# Mutating a minibinder against an anti-sigma factor antagonist

The target is an anti-sigma factor antagonist from Cyanobacteriota.

Target sequence: MLTNLASPEISLVRLQGEFNASNAAALQTQLTSVVQSSIPSTVLVDMEKVNFLDSAGLMALVSAMSLAHRLNRRFSLCGVSPSIRIIFEITQLDRVFELFETRAEFEALLS

Starting binder sequence: SREREVREFLREFKEDSRYIRRALRQGGSADEIRRYLIRFLRDFIANLRWMLENEDLSDRVRRFLERQVRRQEARLEELERLGQ

Here is the predicted structure of the unmutated complex.
């Protein structure tokens, strides 16, 4: 007997490097494009290779999350480094973003 | 003393940040942490206000950011007062 399990479709975005005022608009455009085109309604942003994020970069993430909520799309982050985690903790955005320690942790909850 | 007052106020962030807790336990300069937070919070609050005025935010996000503006402005004022 064959069992068909519907795999959730995830739009994965892997970010790397630094995000600040000089590239926050480009980041926001990239993320909102993915959110608008995601089918099904799940976007996972992998931040494992992000080594710097200031308030401008953070706002790009907030804008994308806000758009996802308006479109009834799930928006999750994973792999936020300890140095960047402080930004989420200070702002309490860790209470509004869905955060996973690793991509594997996120994927385990899908099954 | 001024440093003691800053350290006491920064302990308010303790539950919000493992980095701040570690820095304070390791004898890091409270005034350096205070100055970092002031710079960060000024930028953050300015960006939040811009988003609230210029972005089409979901209701959930808008309400959260409105609360955060008020909360972080109060924190910023106290951090600035402690440096006088």
């Amino acid at each position: 007997m064959l069992t068909n399990l519907a795999s959730p479709e995830i739009s994965l975005v892997r970010l790397q490097g630094e995000f600040n005022a000089s590239n926050a608009a480009a980041l926001q455009t990239q993320l909102t494009s993915v959110v608008q085109s995601s089918i099904p309604s799940t976007v996972l942003v992998d931040m494992e290779k992000v080594n710097f994020l200031d308030s401008a970069g953070l706002m790009a993430l907030v804008s994308a999350m806000s758009l996802a909520h308006r479109l009834n799309r799930r928006f999750s982050l994973c792999g936020v480094s300890p140095s960047i985690r402080i930004i989420f903790e200070i702002t309490q955005l860790d209470r509004v973003f869905e955060l996973f320690e690793t991509r594997a942790e996120f994927e385990a909850l899908l099954s | 003393s001024r440093e003691r007052e800053v350290r006491e106020f920064l302990r308010e962030f303790k539950e919000d940040s493992r980095y701040i807790r570690r820095a304070l336990r390791q004898g890091g300069s409270a005034d350096e942490i205070r100055r970092y937070l002031i710079r960060f919070l000024r930028d953050f609050i300015a960006n939040l206000r811009w988003m609230l005025e210029n972005e089409d935010l979901s209701d959930r996000v808008r309400r959260f950011l409105e609360r955060q503006v008020r909360r972080q402005e109060a924190r910023l004022e106290e951090l600035e007062r402690l440096g006088q």

Every structure and every effect on binding described here is computed rather than measured.

1. Arg71Lys, in helix 4 of the binder, is predicted to be neutral. Lysine, like arginine, lies against target Gln92 and hydrogen bonds to it. The close approach to the positive charge of target Arg95 disappears, without evident benefit. The starting design remains the parent, the best design so far, on which each variant is built and against which it is judged.

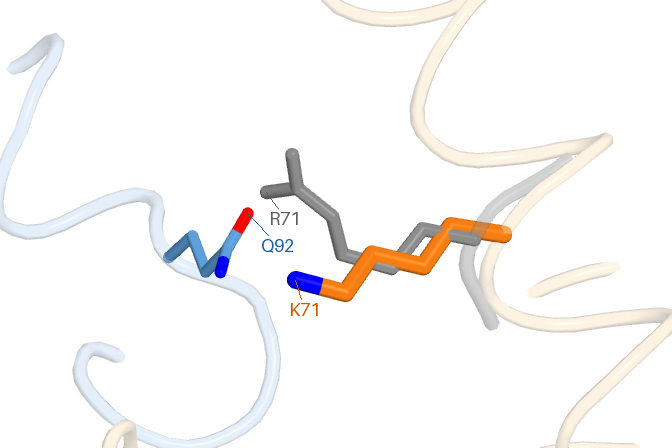
Arg71Lys is shown with the old side chain in gray, the new one in orange and target Gln92 in blue. Each close-up shows one of several predicted models, with close polar atoms joined by dashes; only those that persist from model to model count as bonds in the text.

2. Asp16Gly, in helix 1, is predicted to be deleterious. Aspartate grazes target Glu89, Ile90, Gln92 and Arg95, whereas glycine grazes only Glu89. These contacts are marginal, so glycine's tendency to destabilize helices may also contribute.

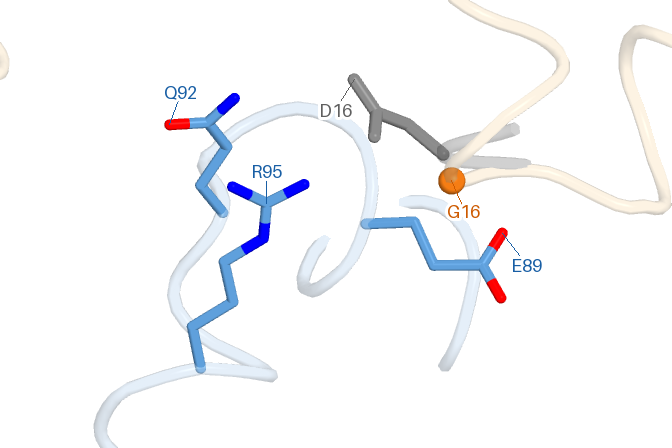
Asp16Gly is shown with target Glu89, Gln92 and Arg95.

3. Leu57Ile, in the loop before helix 4, and Gln68Lys, within that helix, are together predicted to be strongly deleterious. In the parent, Leu57 brushes target Ser66 and Arg70, and Gln68 hydrogen bonds to target Gln92. The variant cannot be placed reliably on the target, so its contacts are unknown and neither mutation can be singled out.

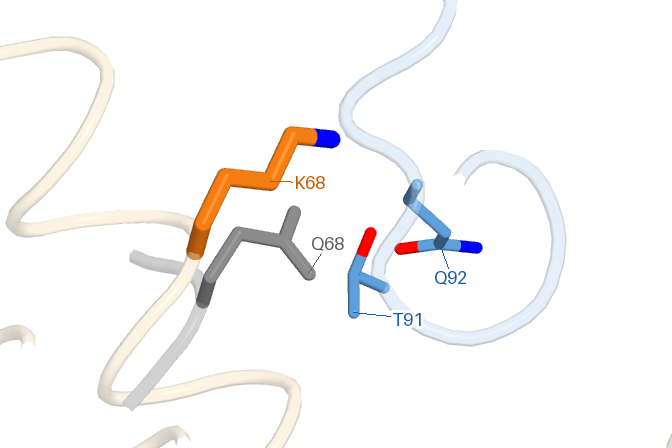
Gln68Lys appears beside target Thr91 and Gln92.

4. Pairing Arg18Tyr in helix 2 with the loop mutation Leu57Asn is predicted to be strongly deleterious. The parent's Arg18 makes a backbone hydrogen bond to target Glu89 and sits near the like-charged target Arg85, while its Leu57 is peripheral. No dependable model of the new complex emerges, leaving the cause open.

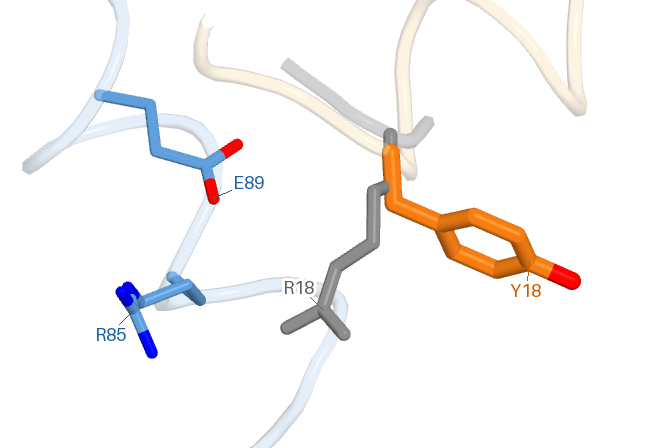
Arg18Tyr is shown with target Arg85 and Glu89.

5. Asp16His in helix 1 with Met51His in helix 3 is predicted to be neutral. His16 retains aspartate's light contacts. Met51 rests against target Met59, Val62 and Ser63; His51 keeps the Met59 contact and hydrogen bonds to Ser63, perhaps offsetting lost packing. Binder Gln72 also loses its hydrogen bond to the target Ile90 backbone. The parent is retained.

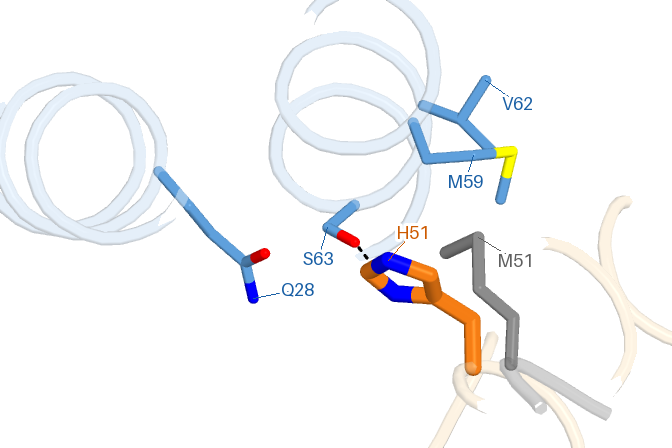
Met51His appears among target Gln28, Met59, Val62 and Ser63.

6. For Arg18Phe in helix 2 with Leu65Phe in helix 4, the predicted effect is deleterious. Phe18 loses the backbone hydrogen bond to target Glu89, while Phe65 meets target Val62 as leucine does. Hydrogen bonds from binder Asn47 to target Ser55 and binder Glu55 to target Gln28 also vanish, suggesting that one or both rings shift the binder's seating.

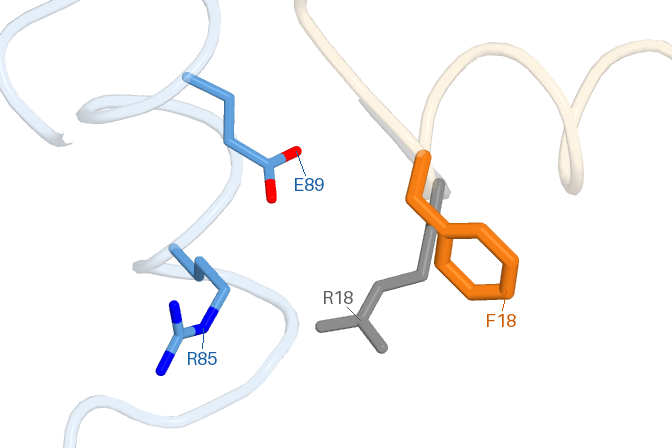
Arg18Phe is drawn with target Arg85 and Glu89.

7. Val61Gln, in helix 4, is predicted to be strongly deleterious. Valine sits against Ser66 on a target helix. A longer, polar side chain may fit poorly there, although the variant yields no trustworthy bound structure to check this against.

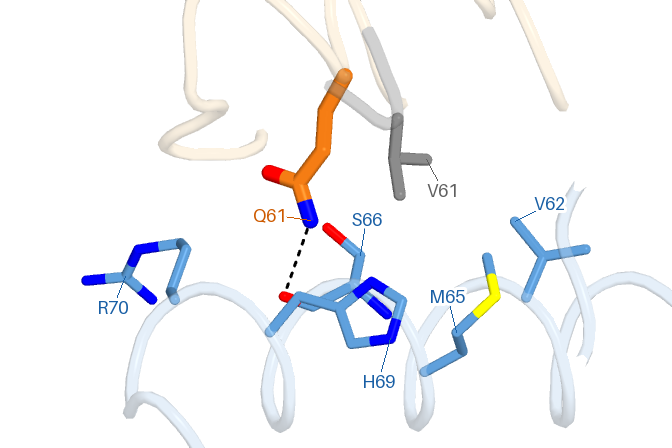
Val61Gln is shown with target Val62, Met65, Ser66, His69 and Arg70.

8. The combination of Ser17Val, in the loop before helix 2, and Phe40Leu, in helix 3, is predicted to be deleterious. Valine lacks serine's hydroxyl and exchanges a hydrogen bond to target Glu89 for contact with target Ile90. Phe40 spans target Ser55, Ile87, Ile90 and Thr91, but the smaller leucine reaches only Ile90. Either loss could matter.

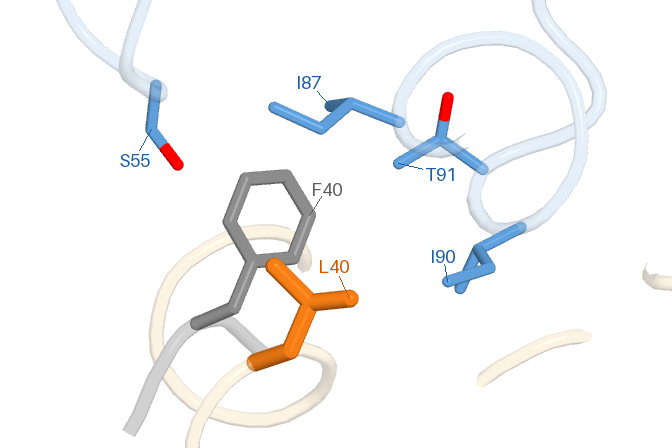
Phe40Leu appears with target Ser55, Ile87, Ile90 and Thr91.

9. Tyr19Phe in helix 2 plus Phe64Leu in helix 4 is predicted to be strongly deleterious. Phe19 preserves tyrosine's contact with target Ile86. Phe64 lies across target Gln92, Leu93 and Val96, whereas leucine only skims Val96, and nearby binder Gln68 and Gln72 lose their hydrogen bonds to the target. Removing this ring is the likelier cause, though it is not tested alone.

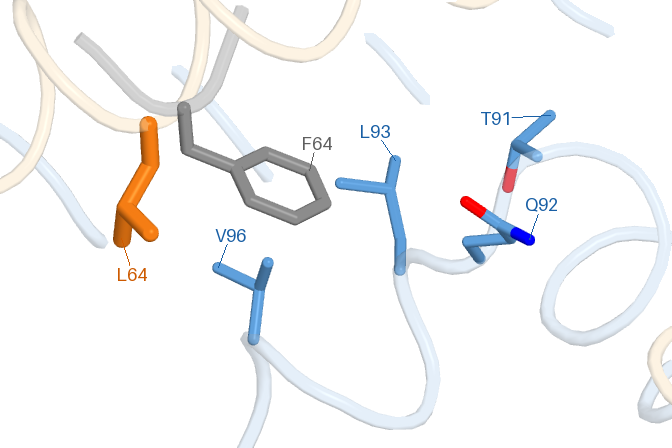
Phe64Leu is drawn with target Thr91, Gln92, Leu93 and Val96.

10. Ile20Val in helix 2 and Glu55Asn in the loop after helix 3 are jointly predicted to be deleterious. Valine gives up isoleucine's faint contacts with target Ile86 and Ile90, and asparagine loses glutamate's hydrogen bonds to target Gln28 and Ser63. Both replacements are shorter, so insufficient reach is a plausible explanation.

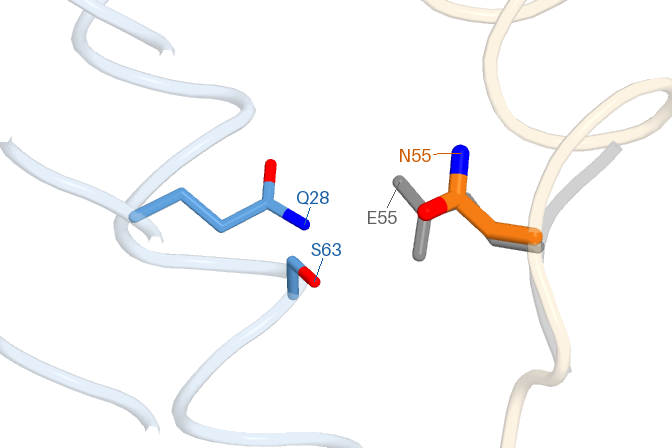
Glu55Asn appears beside target Gln28 and Ser63.

11. Asp16Asn, in helix 1, is predicted to be strongly deleterious. Of aspartate's light contacts, those with target Glu89 and Arg95 remain, and binder Gln72 loses its bond to the target Ile90 backbone. Yet neutral variant 5 also lacks this bond and the negative charge at position 16, so the contacts do not explain so large an effect.

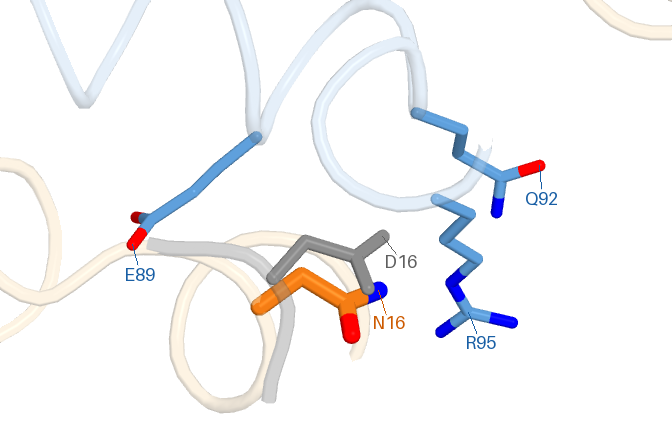
Asp16Asn is shown with target Glu89, Gln92 and Arg95.

12. In helix 3, Phe40His is predicted to be deleterious. Phenylalanine's packing against target Ser55, Ile87, Ile90 and Thr91 shrinks to a glancing contact with Ser55. The smaller, more polar ring is probably a poor partner for this largely hydrophobic patch.

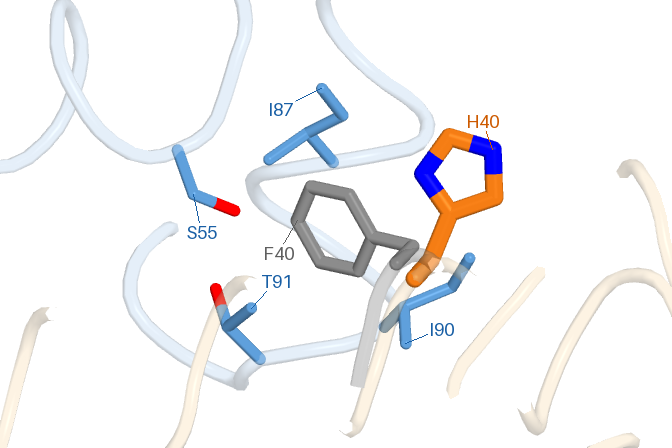
Phe40His appears with target Ser55, Ile87, Ile90 and Thr91.

13. Leu48Ala, in helix 3, is predicted to be beneficial. Leucine leans on target Met59, while alanine has no lasting contact with the target. Elsewhere, binder Tyr19 gains packing against target Pro82, and binder Ile20 against target Ile90. Removing bulk may let helix 2 settle closer to the target. This variant becomes the parent.

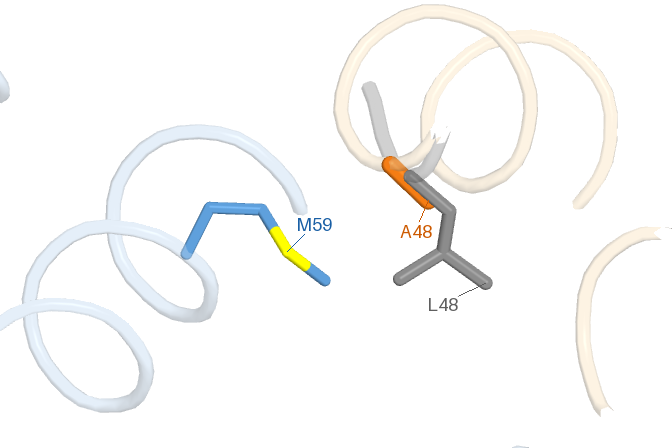
Leu48Ala is drawn beside target Met59.

14. Tyr36Glu and Phe40His, both in helix 3, are predicted to be deleterious together. Tyr36 skirts target Ile86, Ile87 and Ile90, but glutamate brushes only Ile86. His40 keeps just target Ile90 from phenylalanine's patch, and the helix 2 contacts gained in variant 13 disappear. Polar groups seem ill suited to these isoleucines, but since Phe40His is already unfavorable in variant 12, glutamate's share is unclear.

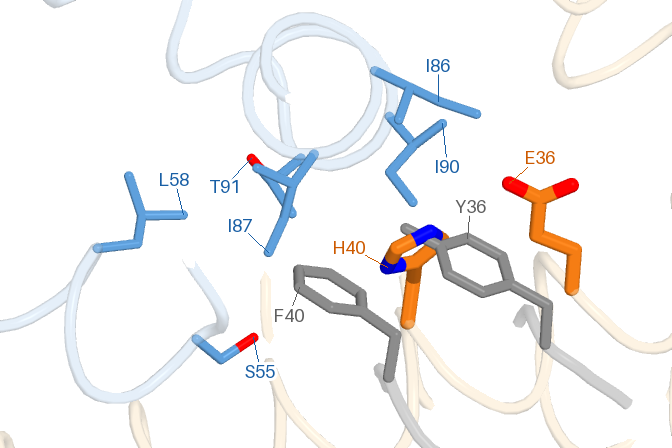
Phe40His and Tyr36Glu appear with target Ser55, Leu58, Ile86, Ile87, Ile90 and Thr91.

15. Combining Phe40Tyr in helix 3 with Leu65His in helix 4 is predicted to be strongly deleterious. Tyrosine preserves phenylalanine's contacts, and His65 presses against target Met59 and Val62 where leucine only grazes Val62. Binder Ile20 loses its packing against target Ile90. Contacts alone explain little here; burying a hydroxyl or an imidazole against nonpolar surface may be costly.

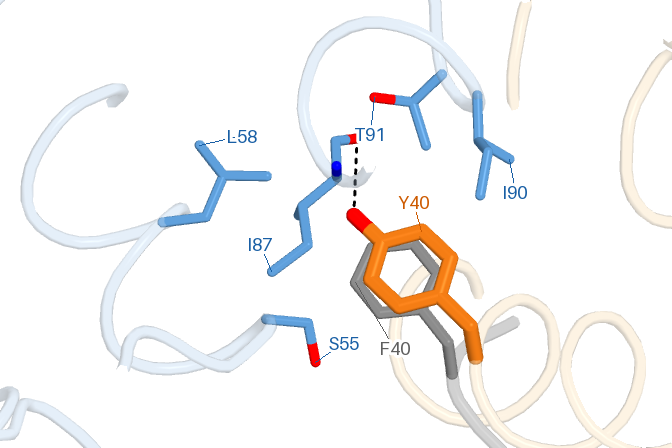
Phe40Tyr is shown with target Ser55, Leu58, Ile87, Ile90 and Thr91.

16. Tyr19His and Ile20Leu, neighbors in helix 2, are jointly predicted to be beneficial. Histidine keeps tyrosine's contacts with target Pro82 and Ile86, extends to target Arg85 and Glu89, and hydrogen bonds to Glu89. Position 20 trades packing against target Ile90 for a light touch on Ile86, and binder Arg71 gains a hydrogen bond to the Ile90 backbone. Histidine plausibly suits this charged edge, though its contribution is not isolated. Both mutations join Leu48Ala in the parent.

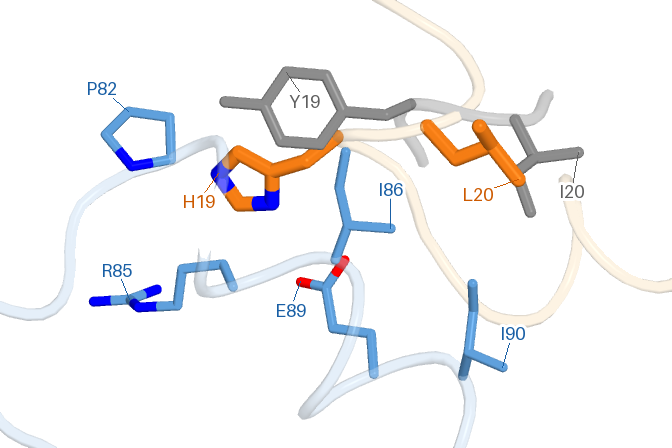
Tyr19His and Ile20Leu appear with target Pro82, Arg85, Ile86, Glu89 and Ile90.

17. Arg18Pro in helix 2 with Asp43Gly in helix 3 is predicted to be beneficial. Their respective backbone hydrogen bonds, to target Glu89 and Ser55, fade to slight contacts. Meanwhile binder Leu65 gains packing against target Met59, and binder Arg75 hydrogen bonds to the target Ile90 backbone. Proline removes a positive charge near target Arg85 and often suits the start of a helix, while glycine may make room beside target Ser55. Either could be responsible, and both are kept.

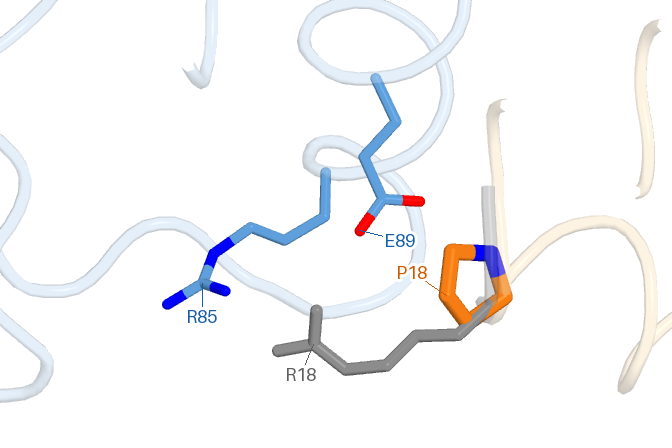
Arg18Pro is drawn with target Arg85 and Glu89.

The best design overall is variant 17, carrying Arg18Pro, Tyr19His, Ile20Leu, Asp43Gly and Leu48Ala. Relative to the start, this set is predicted to be strongly beneficial, and its interface is modelled with confidence.

Final binder sequence: SREREVREFLREFKEDSPHLRRALRQGGSADEIRRYLIRFLRGFIANARWMLENEDLSDRVRRFLERQVRRQEARLEELERLGQ

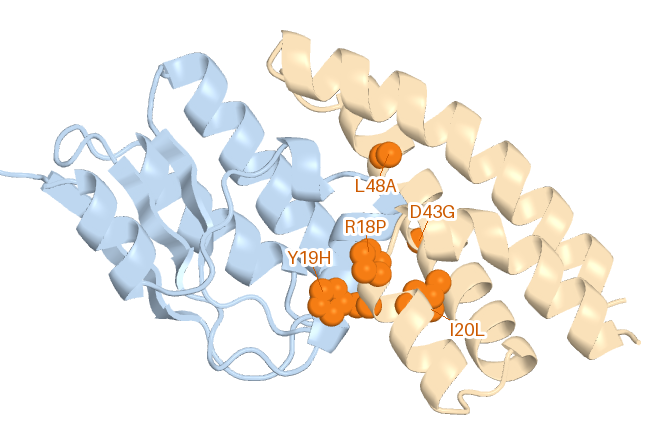
The final complex is shown with the target in pale blue, the binder in pale orange and the side chains that differ from the start as orange spheres.

Against this target, the predictions favor phenylalanine at binder positions 40 and 64. The first covers the target patch around Leu58, Ile87, Ile90 and Thr91, and the second covers target Gln92, Leu93 and Val96. Binder Phe44, Met51 and Leu65 add nonpolar packing around target Met59, and a compact valine at binder position 61 is preferred to glutamine against target Ser66.

Around this core, the favored design uses hydrogen-bonding side chains: binder Ser17 and His19 for target Glu89, binder Glu55 for target Gln28 and Ser63, and binder Gln68 for target Gln92. Binder Arg71, Gln72 and Arg75 reach the target Ile90 backbone, and binder Asp56 forms a salt bridge with target Arg70. Most of these roles are inferred from structures or paired mutations.

The predictions also favor alanine at binder position 48 and, as a pair, proline at 18 and glycine at 43, so a direct contact is not always worth keeping. They argue against smaller or more polar replacements for the binder's Phe40, and against glycine or asparagine at position 16. On the weaker evidence of paired mutations, they also discourage shortening binder Glu55 or Phe64, replacing Leu57, or putting a ring at position 65.